Scientist: The target is an ABM domain-containing protein from Bacillales: MIVIHAYFDIKPEKRERFLEQIQPLIKSSKAEEGNITYHLYEDTKIPTKFIMVEEWKDEAAVEFHNNTDEFIHFGSISSEFFVNPVKVYQFAVSKKN

The starting antibody Fv, numbered sequentially along each chain, is: VH: EVQLVQSGAEVKKPGESLKISCKGSGYSFDHVRIGWVRQMPGKGLEWMGIINLDYGITRYSPSFQGQVTISADKSISTAYLQWSSLKASDTAMYYCARLNSKSITQKDVIWGQGTMVTVSS VL: DIQMTQSPSTLSASVGDRVTITCRASQSNSYGLAWYQQRPGKAPKLLIYKASSLQSGVPSRFSGSGSGTEFTLTISSLQPDDFATYYCQHLSFKTQIYTFGQGTKVEIK

This is the structural model for those sequences.
């Protein structure tokens, strides 16, 4: 299982447009065969800071996701939203019961 | 039932332009990718490229990049394959194929009937 | 980027024969590949996806196997309608481009 944390630091004036434009990516990502979870969370104190928490079956699922038209499209329009580049961390994990 | 209906056979001369079509019917064209495939007389299948109708994003196989244009008009559920200047070597059968944009597999792919293009002096 | 090689190019067989067609990819495929049947003058028909999953409406005499770089289509007992050309097809996850093998023609012996 692969866990991804993607941190977004959004320009305050772009927050609403960012939330609108990321919804198609969220919807398509949850529908991908290799996706386990795909959720966007907002910092409770800083409403311009977000994390995408992602769980994927394997590395192939992540490679597919990173090359989907929805991912590429969001990437092509998203630079205007960010104060800083997106910080992405990836973990290969085993789930403990 | 979803069907793909392609435009009719074409007989052209070298240097002429051509645009052939692939029209979907029966269901919404949401979450659809349309691929194009060439089959030269007596030869195998060649994947040319694909368009995502939600975003208009196209992806070409390397040997077809810059040789043809793939486009779509989502409002009429139609994809297109276009040449600016035909060559005799463009003589082939051309198929379109409908794929689900949400799946990496070819499951439930739908094929058009094919369009024969003949380019001769 | 990905090269697909089928073997054999042509195969002669009789009704009732077990037929095996092999496809080799130049790179490993995590989700496997598809197999198509094409009769003369007809559009391709999907048989197998994800290397081993049977498409709805395809007879159970068709099966796919393999992983990594080597894949096999098997017809357990050849029928009259099975004389056709067969193609493997791979999807590159990086480029999202499909590639066909060169085809295998199955002919009446």
């Amino acid at each position: 299982m692969i866990v991804i944390h993607a941190y977004f630091d959004i320009k305050p004036e772009k927050r609403e447009r960012f939330l609108e434009q990321i919804q198609p990516l969220i919807k398509s990502s949850k529908a991908e065969e290799g996706n386990i979870t795909y959720h966007l969370y907002e910092d409770t104190k800083i409403p311009t800071k977000f994390i995408m928490v992602e769980e994927w079956k394997d590395e192939a699922a992540v490679e597919f996701h990173n090359n989907t038209d929805e991912f590429i499209h969001f990437g092509s329009i998203s630079s205007e939203f960010f104060v800083n580049p997106v910080k992405v961390y990836q973990f290969a994990v085993s789930k403990k019961n | 039932e979803v069907q793909l209906v392609q435009s009719g056979a074409e007989v052209k001369k070298p240097g002429e332009s051509l645009k052939i079509s692939c029209k979907g019917s029966g269901y919404s064209f949401d979450h659809v990718r349309i691929g194009w495939v060439r089959q030269m007389p007596g030869k195998g299948l060649e994947w040319m490229g694909i368009i995502n109708l939600d975003y208009g994003i196209t992806r070409y196989s390397p040997s077809f990049q810059g040789q043809v244009t793939i486009s779509a008009d989502k409002s009429i559920s139609t994809a297109y394959l276009q040449w600016s200047s035909l060559k005799a070597s463009d003589t082939a059968m051309y198929y379109c194929a409908r794929l689900n944009s949400k799946s990496i597999t070819q499951k439930d792919v739908i094929w058009g009937q094919g369009t024969m293009v003949t380019v001769s002096s | 980027d990905i090269q697909m090689t089928q073997s054999p190019s042509t195969l002669s067989a009789s009704v009732g024969d077990r037929v095996t067609i092999t496809c080799r990819a130049s790179q490993s495929n995590s989700y496997g590949l598809a197999w198509y049947q094409q009769r003369p003058g007809k559009a391709p028909k999907l048989l197998i996806y994800k290397a081993s999953s049977l498409q709805s409406g395809v007879p159970s005499r068709f099966s796919g196997s393999g992983s990594g770089t080597e894949f096999t289509l098997t017809i357990s007992s050849l029928q009259p309608d099975d004389f056709a050309t067969y193609y493997c097809q791979h999807l590159s996850f990086k480029t999202q481009i499909y590639t066909f093998g060169q085809g295998t023609k199955v002919e009446i012996k």

Colleague: Every structure and every gain or loss in binding here is a computed prediction, with no measurement to confirm it.

Scientist: What does VH Ser103Asp do?

Colleague: It ranks higher and becomes the parent. The serine, in CDR-H3, only grazes the target's Phe64, and the aspartate has no lasting contact. Elsewhere, VH Ile57 gains packing against the target's Ile72. Any benefit seems indirect.

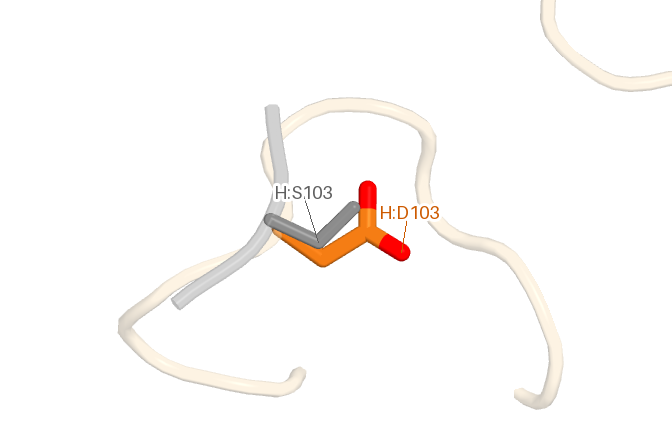
VH Ser103Asp, with no target residue near enough to draw; close-ups show old side chains in gray, new ones in orange and target residues in blue. Throughout, dashed lines are the polar contacts of just the one model drawn; only those that persist from model to model count as bonds in the text.

Scientist: How about VH Asn52Asp, VH Tyr55Ile and VL Leu91Tyr together?

Colleague: The mutant ranks far lower, with no reliable pose. In the parent's CDR-H2, Asn52 hydrogen-bonds to the target's Asp69, and Tyr55 lies against the target's Asp69, Glu70 and His73. Leu91, in CDR-L3, packs against the target's Phe64. Putting a carboxylate beside Asp69 could cause repulsion, but no edit can be singled out.

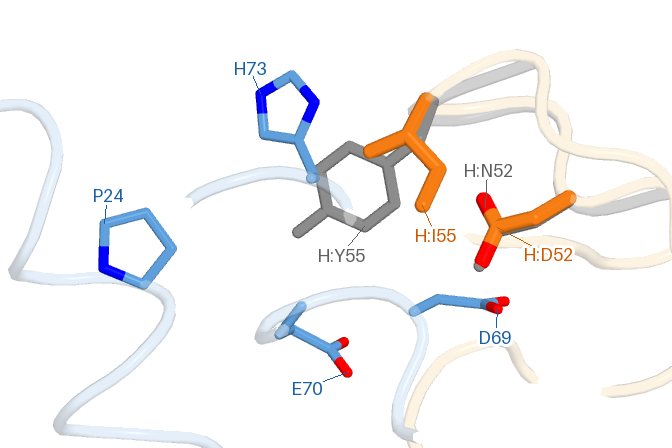
VH Asn52Asp and Tyr55Ile, with the target's Pro24, Asp69, Glu70 and His73.

Scientist: And VL Leu91Arg alone?

Colleague: It is predicted to be harmful. Arginine still packs against the target's Phe64, and VL Lys50 gains a salt bridge to the target's Glu33, while VH Ile57 loses the target's Ile72. A compact hydrophobic side chain may suit that aromatic ring better than a long, charged one.

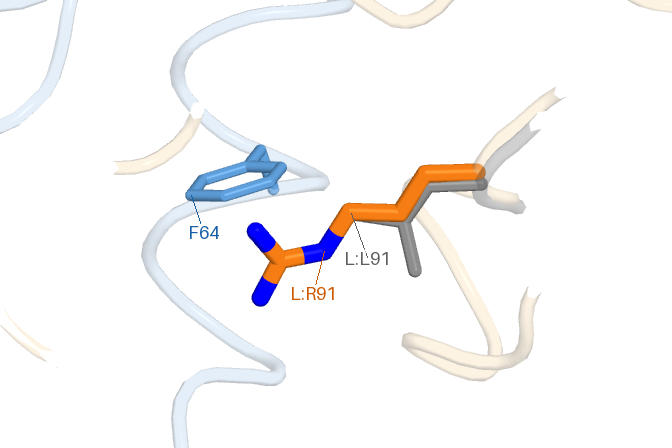
VL Leu91Arg beside the target's Phe64.

Scientist: What happens with VH Ser28Thr?

Colleague: Predicted binding is essentially unchanged, so the parent stays. Neither residue makes steady contact from this CDR-H1 position, leaving the extra methyl group little to affect.

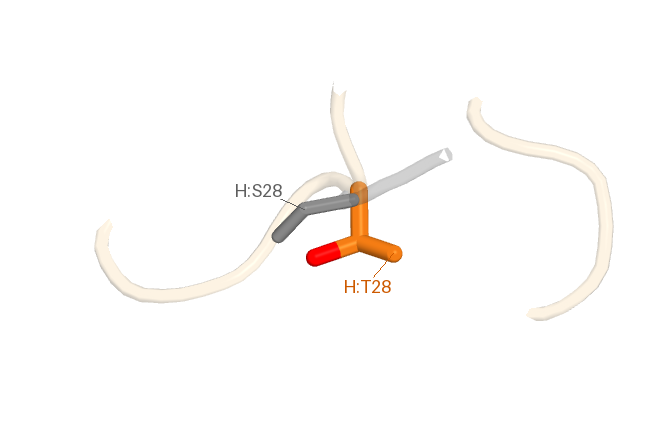
VH Ser28Thr, with no target residue close enough to show.

Scientist: Suppose we combine VH Asn52Tyr, Ile57Lys and Ile104Val.

Colleague: The modelled interface deteriorates severely, and the antibody cannot be placed with confidence. The edits replace Asn52, which hydrogen-bonds to the target's Asp69, Ile57, which rests on the target's Asp69 and Ile72, and Ile104, which meets the target's Phe64. Tyrosine may be too bulky for the asparagine's place, though the effects cannot be separated.

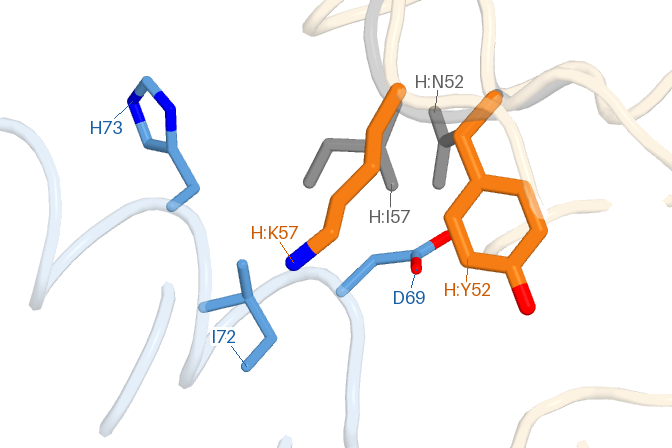
VH Asn52Tyr and Ile57Lys, with the target's Asp69, Ile72 and His73.

Scientist: What about VH Tyr55Asn by itself?

Colleague: That ranks lower. Asparagine hydrogen-bonds to the target's Asp69, but gives up the ring's packing across Asp69, Glu70 and His73. The pose shifts: VH His31 and VH Lys102 pick up the target's Ala31 and Ser28, respectively, while VH Asn52 loses Asp69 and VH Ile57 loses Ile72. I infer that the broad ring helps seat CDR-H2 on this helical surface.

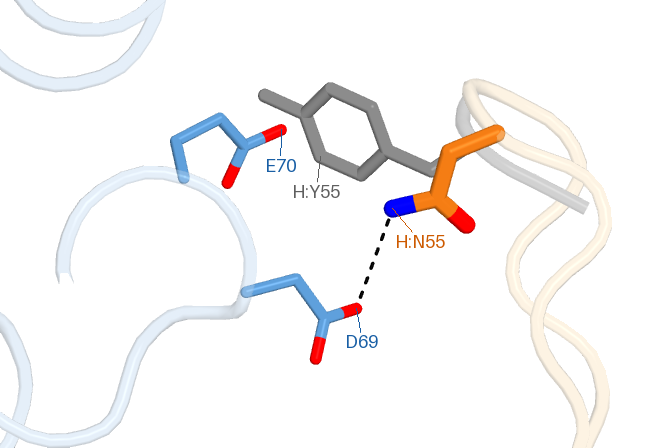
VH Tyr55Asn with the target's Asp69 and Glu70.

Scientist: How do VH Asn52Ile, VH Ile104Val and VL Phe93Leu fare together?

Colleague: Predicted binding is greatly reduced. Isoleucine at VH 52 packs against the target's Asp69 and Ile72, but its side chain cannot hydrogen-bond. VH 104 moves from the target's Phe64 to Asn67, and VL 93 from Ala60 and Phe64 to Glu63 and Asn67. In the shifted pose, VH Arg59 loses its salt bridge to Asp69 and its hydrogen bond to the Asn67 backbone. VH Arg33 takes these over, but VH Asp54 comes close to the like-charged Asp69. Disruption around that target aspartate is a plausible cause, without implicating one edit alone.

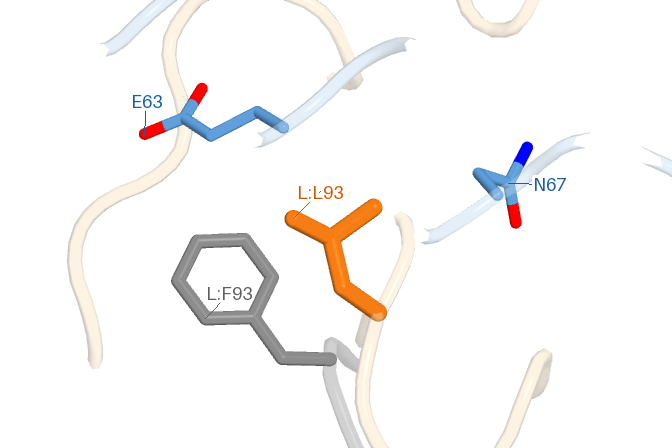
VL Phe93Leu with the target's Glu63 and Asn67.

Scientist: And VH Lys102Gly, VH Ile104Ser and VL Ser53Thr?

Colleague: The modelled interface improves, and this mutant becomes the parent. In CDR-H3, Lys102 only brushes the target's Glu70, and glycine sits lightly near the target's Glu32, Phe64 and Glu70. Ser104 keeps the packing against Phe64, while VL 53 makes no steady contact either way. VH Ser101 gains a hydrogen bond to Glu70 and VL Lys50 a salt bridge to the target's Glu33, although VH Ile57 loses Ile72. Smaller side chains may let the loop settle better, but the credit belongs to the set.

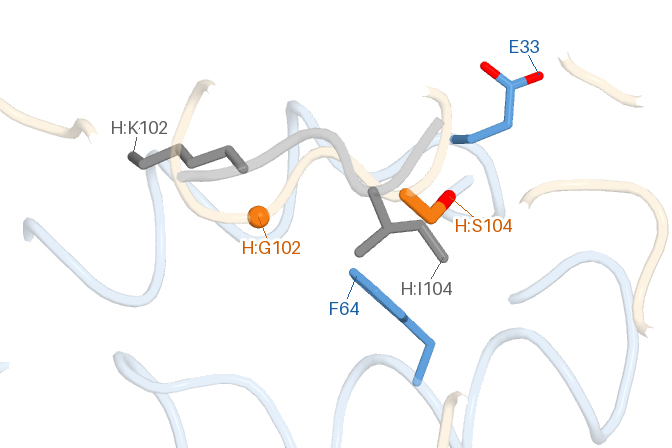
VH Lys102Gly and Ile104Ser, with the target's Glu33 and Phe64.

Scientist: What does VH Ile57Glu do to that parent?

Colleague: It is predicted to be strongly deleterious. Isoleucine packs against the target's Asp69, whereas glutamate hardly reaches it. VH His31 gains contact with the target's Lys27, without making up the loss. The likely trouble is trading a hydrophobic contact for negative charge beside an acidic patch.

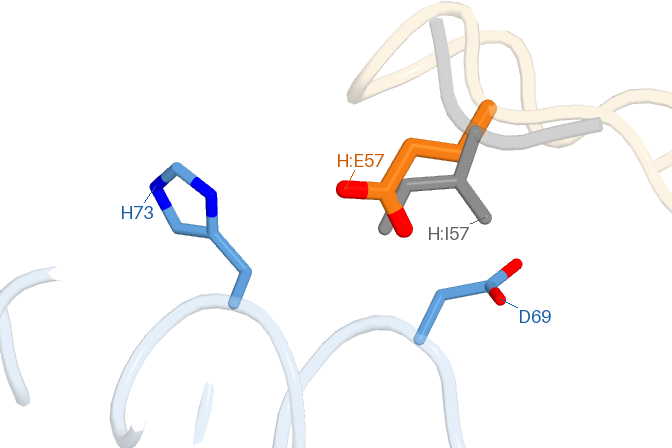
VH Ile57Glu with the target's Asp69 and His73.

Scientist: And VH Arg59Asp?

Colleague: It ranks far lower, and no dependable pose emerges. This CDR-H2 arginine forms a salt bridge with the target's Asp69 and donates a hydrogen bond to the backbone of the target's Asn67. Aspartate can do neither and would probably repel Asp69, which suggests the arginine is an anchor.

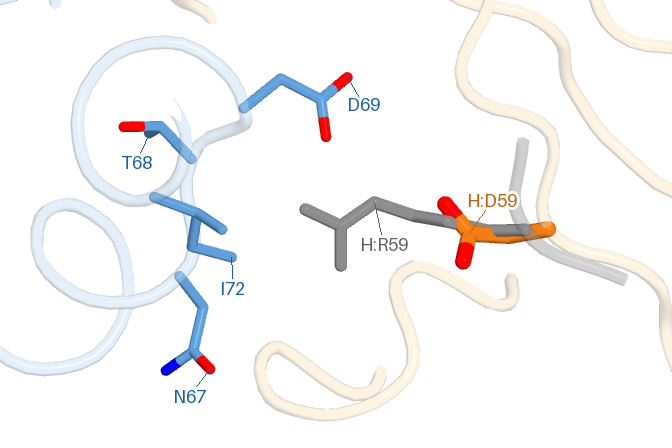
VH Arg59Asp with the target's Asn67, Thr68, Asp69 and Ile72.

Scientist: What comes of VL Lys94Phe?

Colleague: Predicted binding is sharply reduced. Both side chains only skim the target's Glu63 and Asn67, but the neighbouring VL Gln96 loses its hydrogen bond to the backbone of the target's Phe64. Lysine may complement Glu63 or help shape CDR-L3, though such light contacts do not fully explain so large a drop.

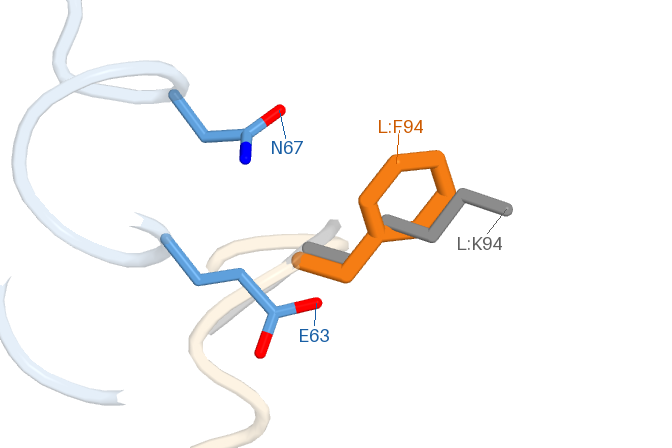
VL Lys94Phe with the target's Glu63 and Asn67.

Scientist: Next door, what about VL Phe93Gly?

Colleague: It is predicted to be beneficial and is carried forward as the parent. Phenylalanine packs against the target's Ala60, Glu63 and Phe64, while glycine makes only glancing contact. Elsewhere, VL Tyr31 gains packing against Phe64, and backbone hydrogen bonds form from VH Gly102 to the target's Glu70 and from VL Gly32 to the target's Glu33. The VL Lys50 salt bridge goes, as does VL Gln96's packing against Phe64. Removing the ring may let the surrounding loops fit more closely.

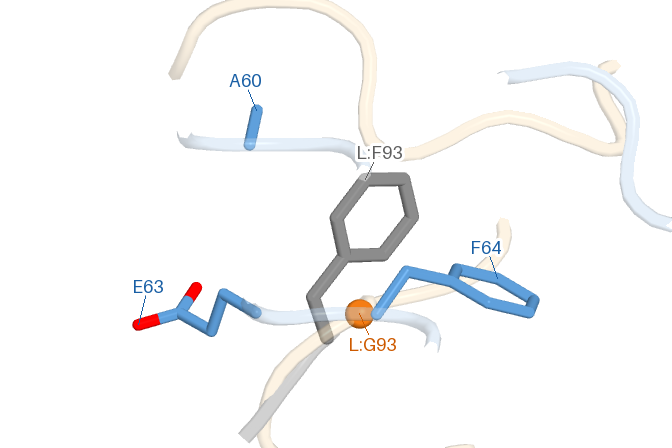
VL Phe93Gly with the target's Ala60, Glu63 and Phe64.

Scientist: How does VH Ser101Thr compare?

Colleague: It is predicted to be neutral, and the parent keeps serine. The serine hydrogen-bonds to the target's Glu70, whereas threonine merely brushes it. That bond appears dispensable, perhaps because the VH Gly102 backbone also holds Glu70.

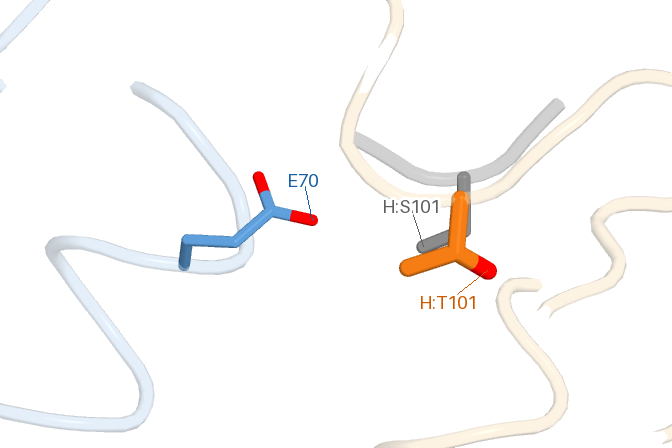
VH Ser101Thr beside the target's Glu70.

Scientist: Take VH Ser101His, VL Tyr31Lys and VL Gly93His together.

Colleague: The combination is predicted to be very harmful. VH His101 keeps a hydrogen bond to the target's Glu70 and packs against it and the target's Ser28. VL His93 meets the target's Ala60 and Phe64, and VL Gln96 regains packing against Phe64. But lysine at VL 31 scarcely reaches the target's Glu33, where tyrosine covers both Glu33 and Phe64, and the backbone bonds from VH Gly102 and VL Gly32 disappear. Restoring a ring at VL 93 may undo the closer fit, though the other edits could matter as much.

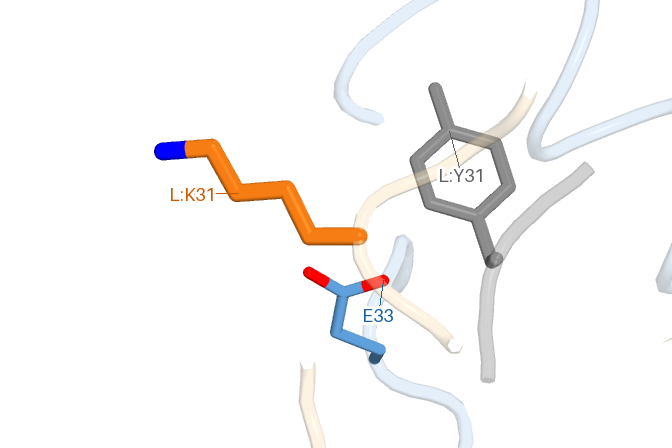
VL Tyr31Lys beside the target's Glu33.

Scientist: What about VL Gly32Ile?

Colleague: It ranks about level with the parent, which stays. This CDR-L1 position trades its backbone hydrogen bond to the target's Glu33 for packing against the target's Phe64, while VL Tyr31 loses its own contact with that ring. The gains and losses seem to cancel.

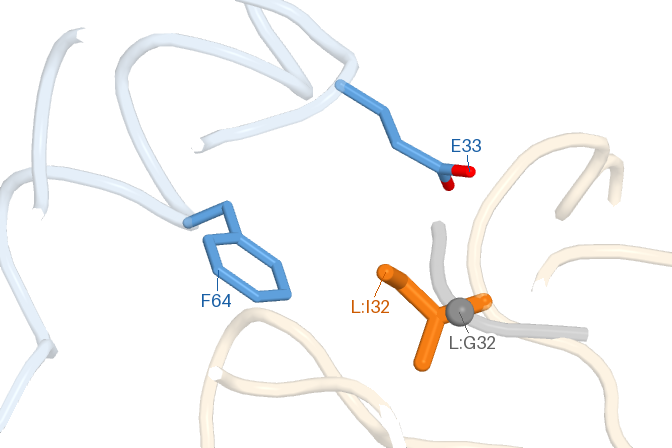
VL Gly32Ile with the target's Glu33 and Phe64.

Scientist: And VL Leu91Phe?

Colleague: The modelled interface deteriorates. Phenylalanine packs against the target's Phe64 just as leucine does, but the VL Gly32 bond to the target's Glu33 is lost. Since VL Gly32Ile loses that bond harmlessly, it may not be the whole explanation. With arginine also ranking lower here, I suspect there is little room for anything larger than leucine.

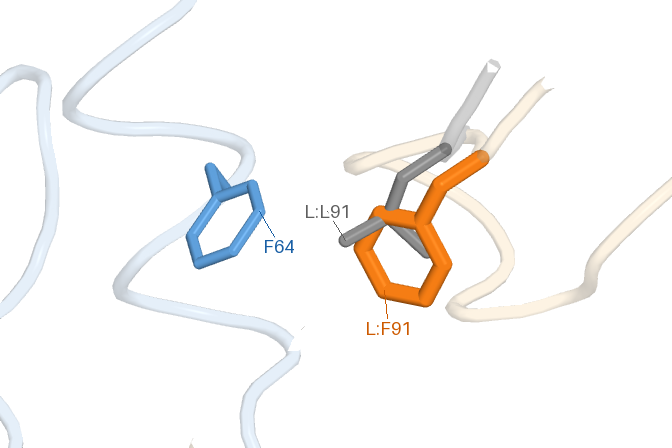
VL Leu91Phe beside the target's Phe64.

Scientist: What does VL Gly32Leu give?

Colleague: Predicted binding is effectively unchanged, so glycine stays. Like isoleucine, leucine exchanges the backbone bond to the target's Glu33 for packing against the target's Phe64. VH Ser101 also loses its bond to the target's Glu70. The position seems to accept aliphatic bulk without profiting from it.

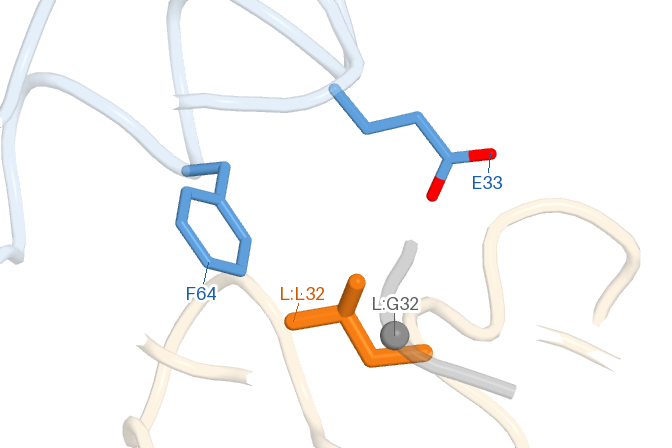
VL Gly32Leu with the target's Glu33 and Phe64.

Scientist: Which design comes out best overall?

Colleague: The one carrying VH Lys102Gly, Ser103Asp and Ile104Ser with VL Ser53Thr and Phe93Gly. It ranks far higher than the start, with a confidently predicted interface. Its sequence is: VH: EVQLVQSGAEVKKPGESLKISCKGSGYSFDHVRIGWVRQMPGKGLEWMGIINLDYGITRYSPSFQGQVTISADKSISTAYLQWSSLKASDTAMYYCARLNSGDSTQKDVIWGQGTMVTVSS VL: DIQMTQSPSTLSASVGDRVTITCRASQSNSYGLAWYQQRPGKAPKLLIYKASTLQSGVPSRFSGSGSGTEFTLTISSLQPDDFATYYCQHLSGKTQIYTFGQGTKVEIK

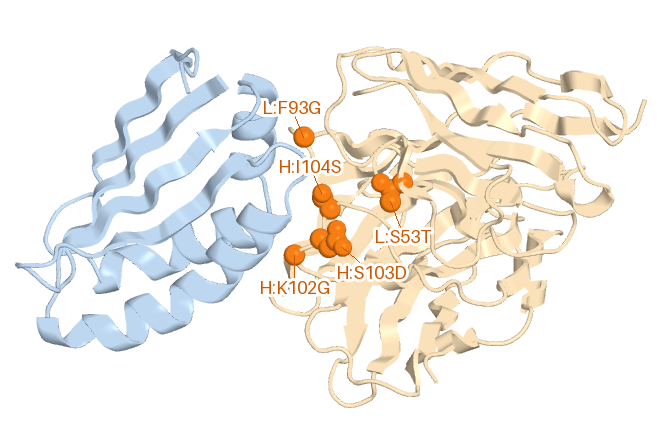
The whole final complex, with the target in pale blue, the binder in pale orange and side chains that differ from the start as orange spheres.

Scientist: So what does this target want from a binder?

Colleague: The predictions favor a binder built around the target's Asp69 and Phe64. At Asp69, they favor a positive charge at VH Arg59, which also reaches the Asn67 backbone, a broad ring at VH Tyr55 and hydrophobic packing from VH Ile57. A small, neutral hydrogen-bond donor also seems to suit VH 52, although its asparagine is only ever replaced alongside other edits.

Around Phe64, they favor leucine at VL 91, with VL Tyr31 against the ring and VL Gln96 bonding to the backbone. Lysine is preferred at VL 94, beside the target's Glu63. Glycine is favored at VL 93 and, as a group, so are small residues at VH 102 and 104, in a design where loop backbones reach the target's Glu33 and Glu70. VH 101 and VL 32 tolerate some variation.

The predictions argue against acidic side chains facing Asp69, extra bulk at VL 91 and phenylalanine at VL 93 or 94. Here, a side chain that touches more of the target can still give a poorer modelled fit than one that leaves its neighbours room.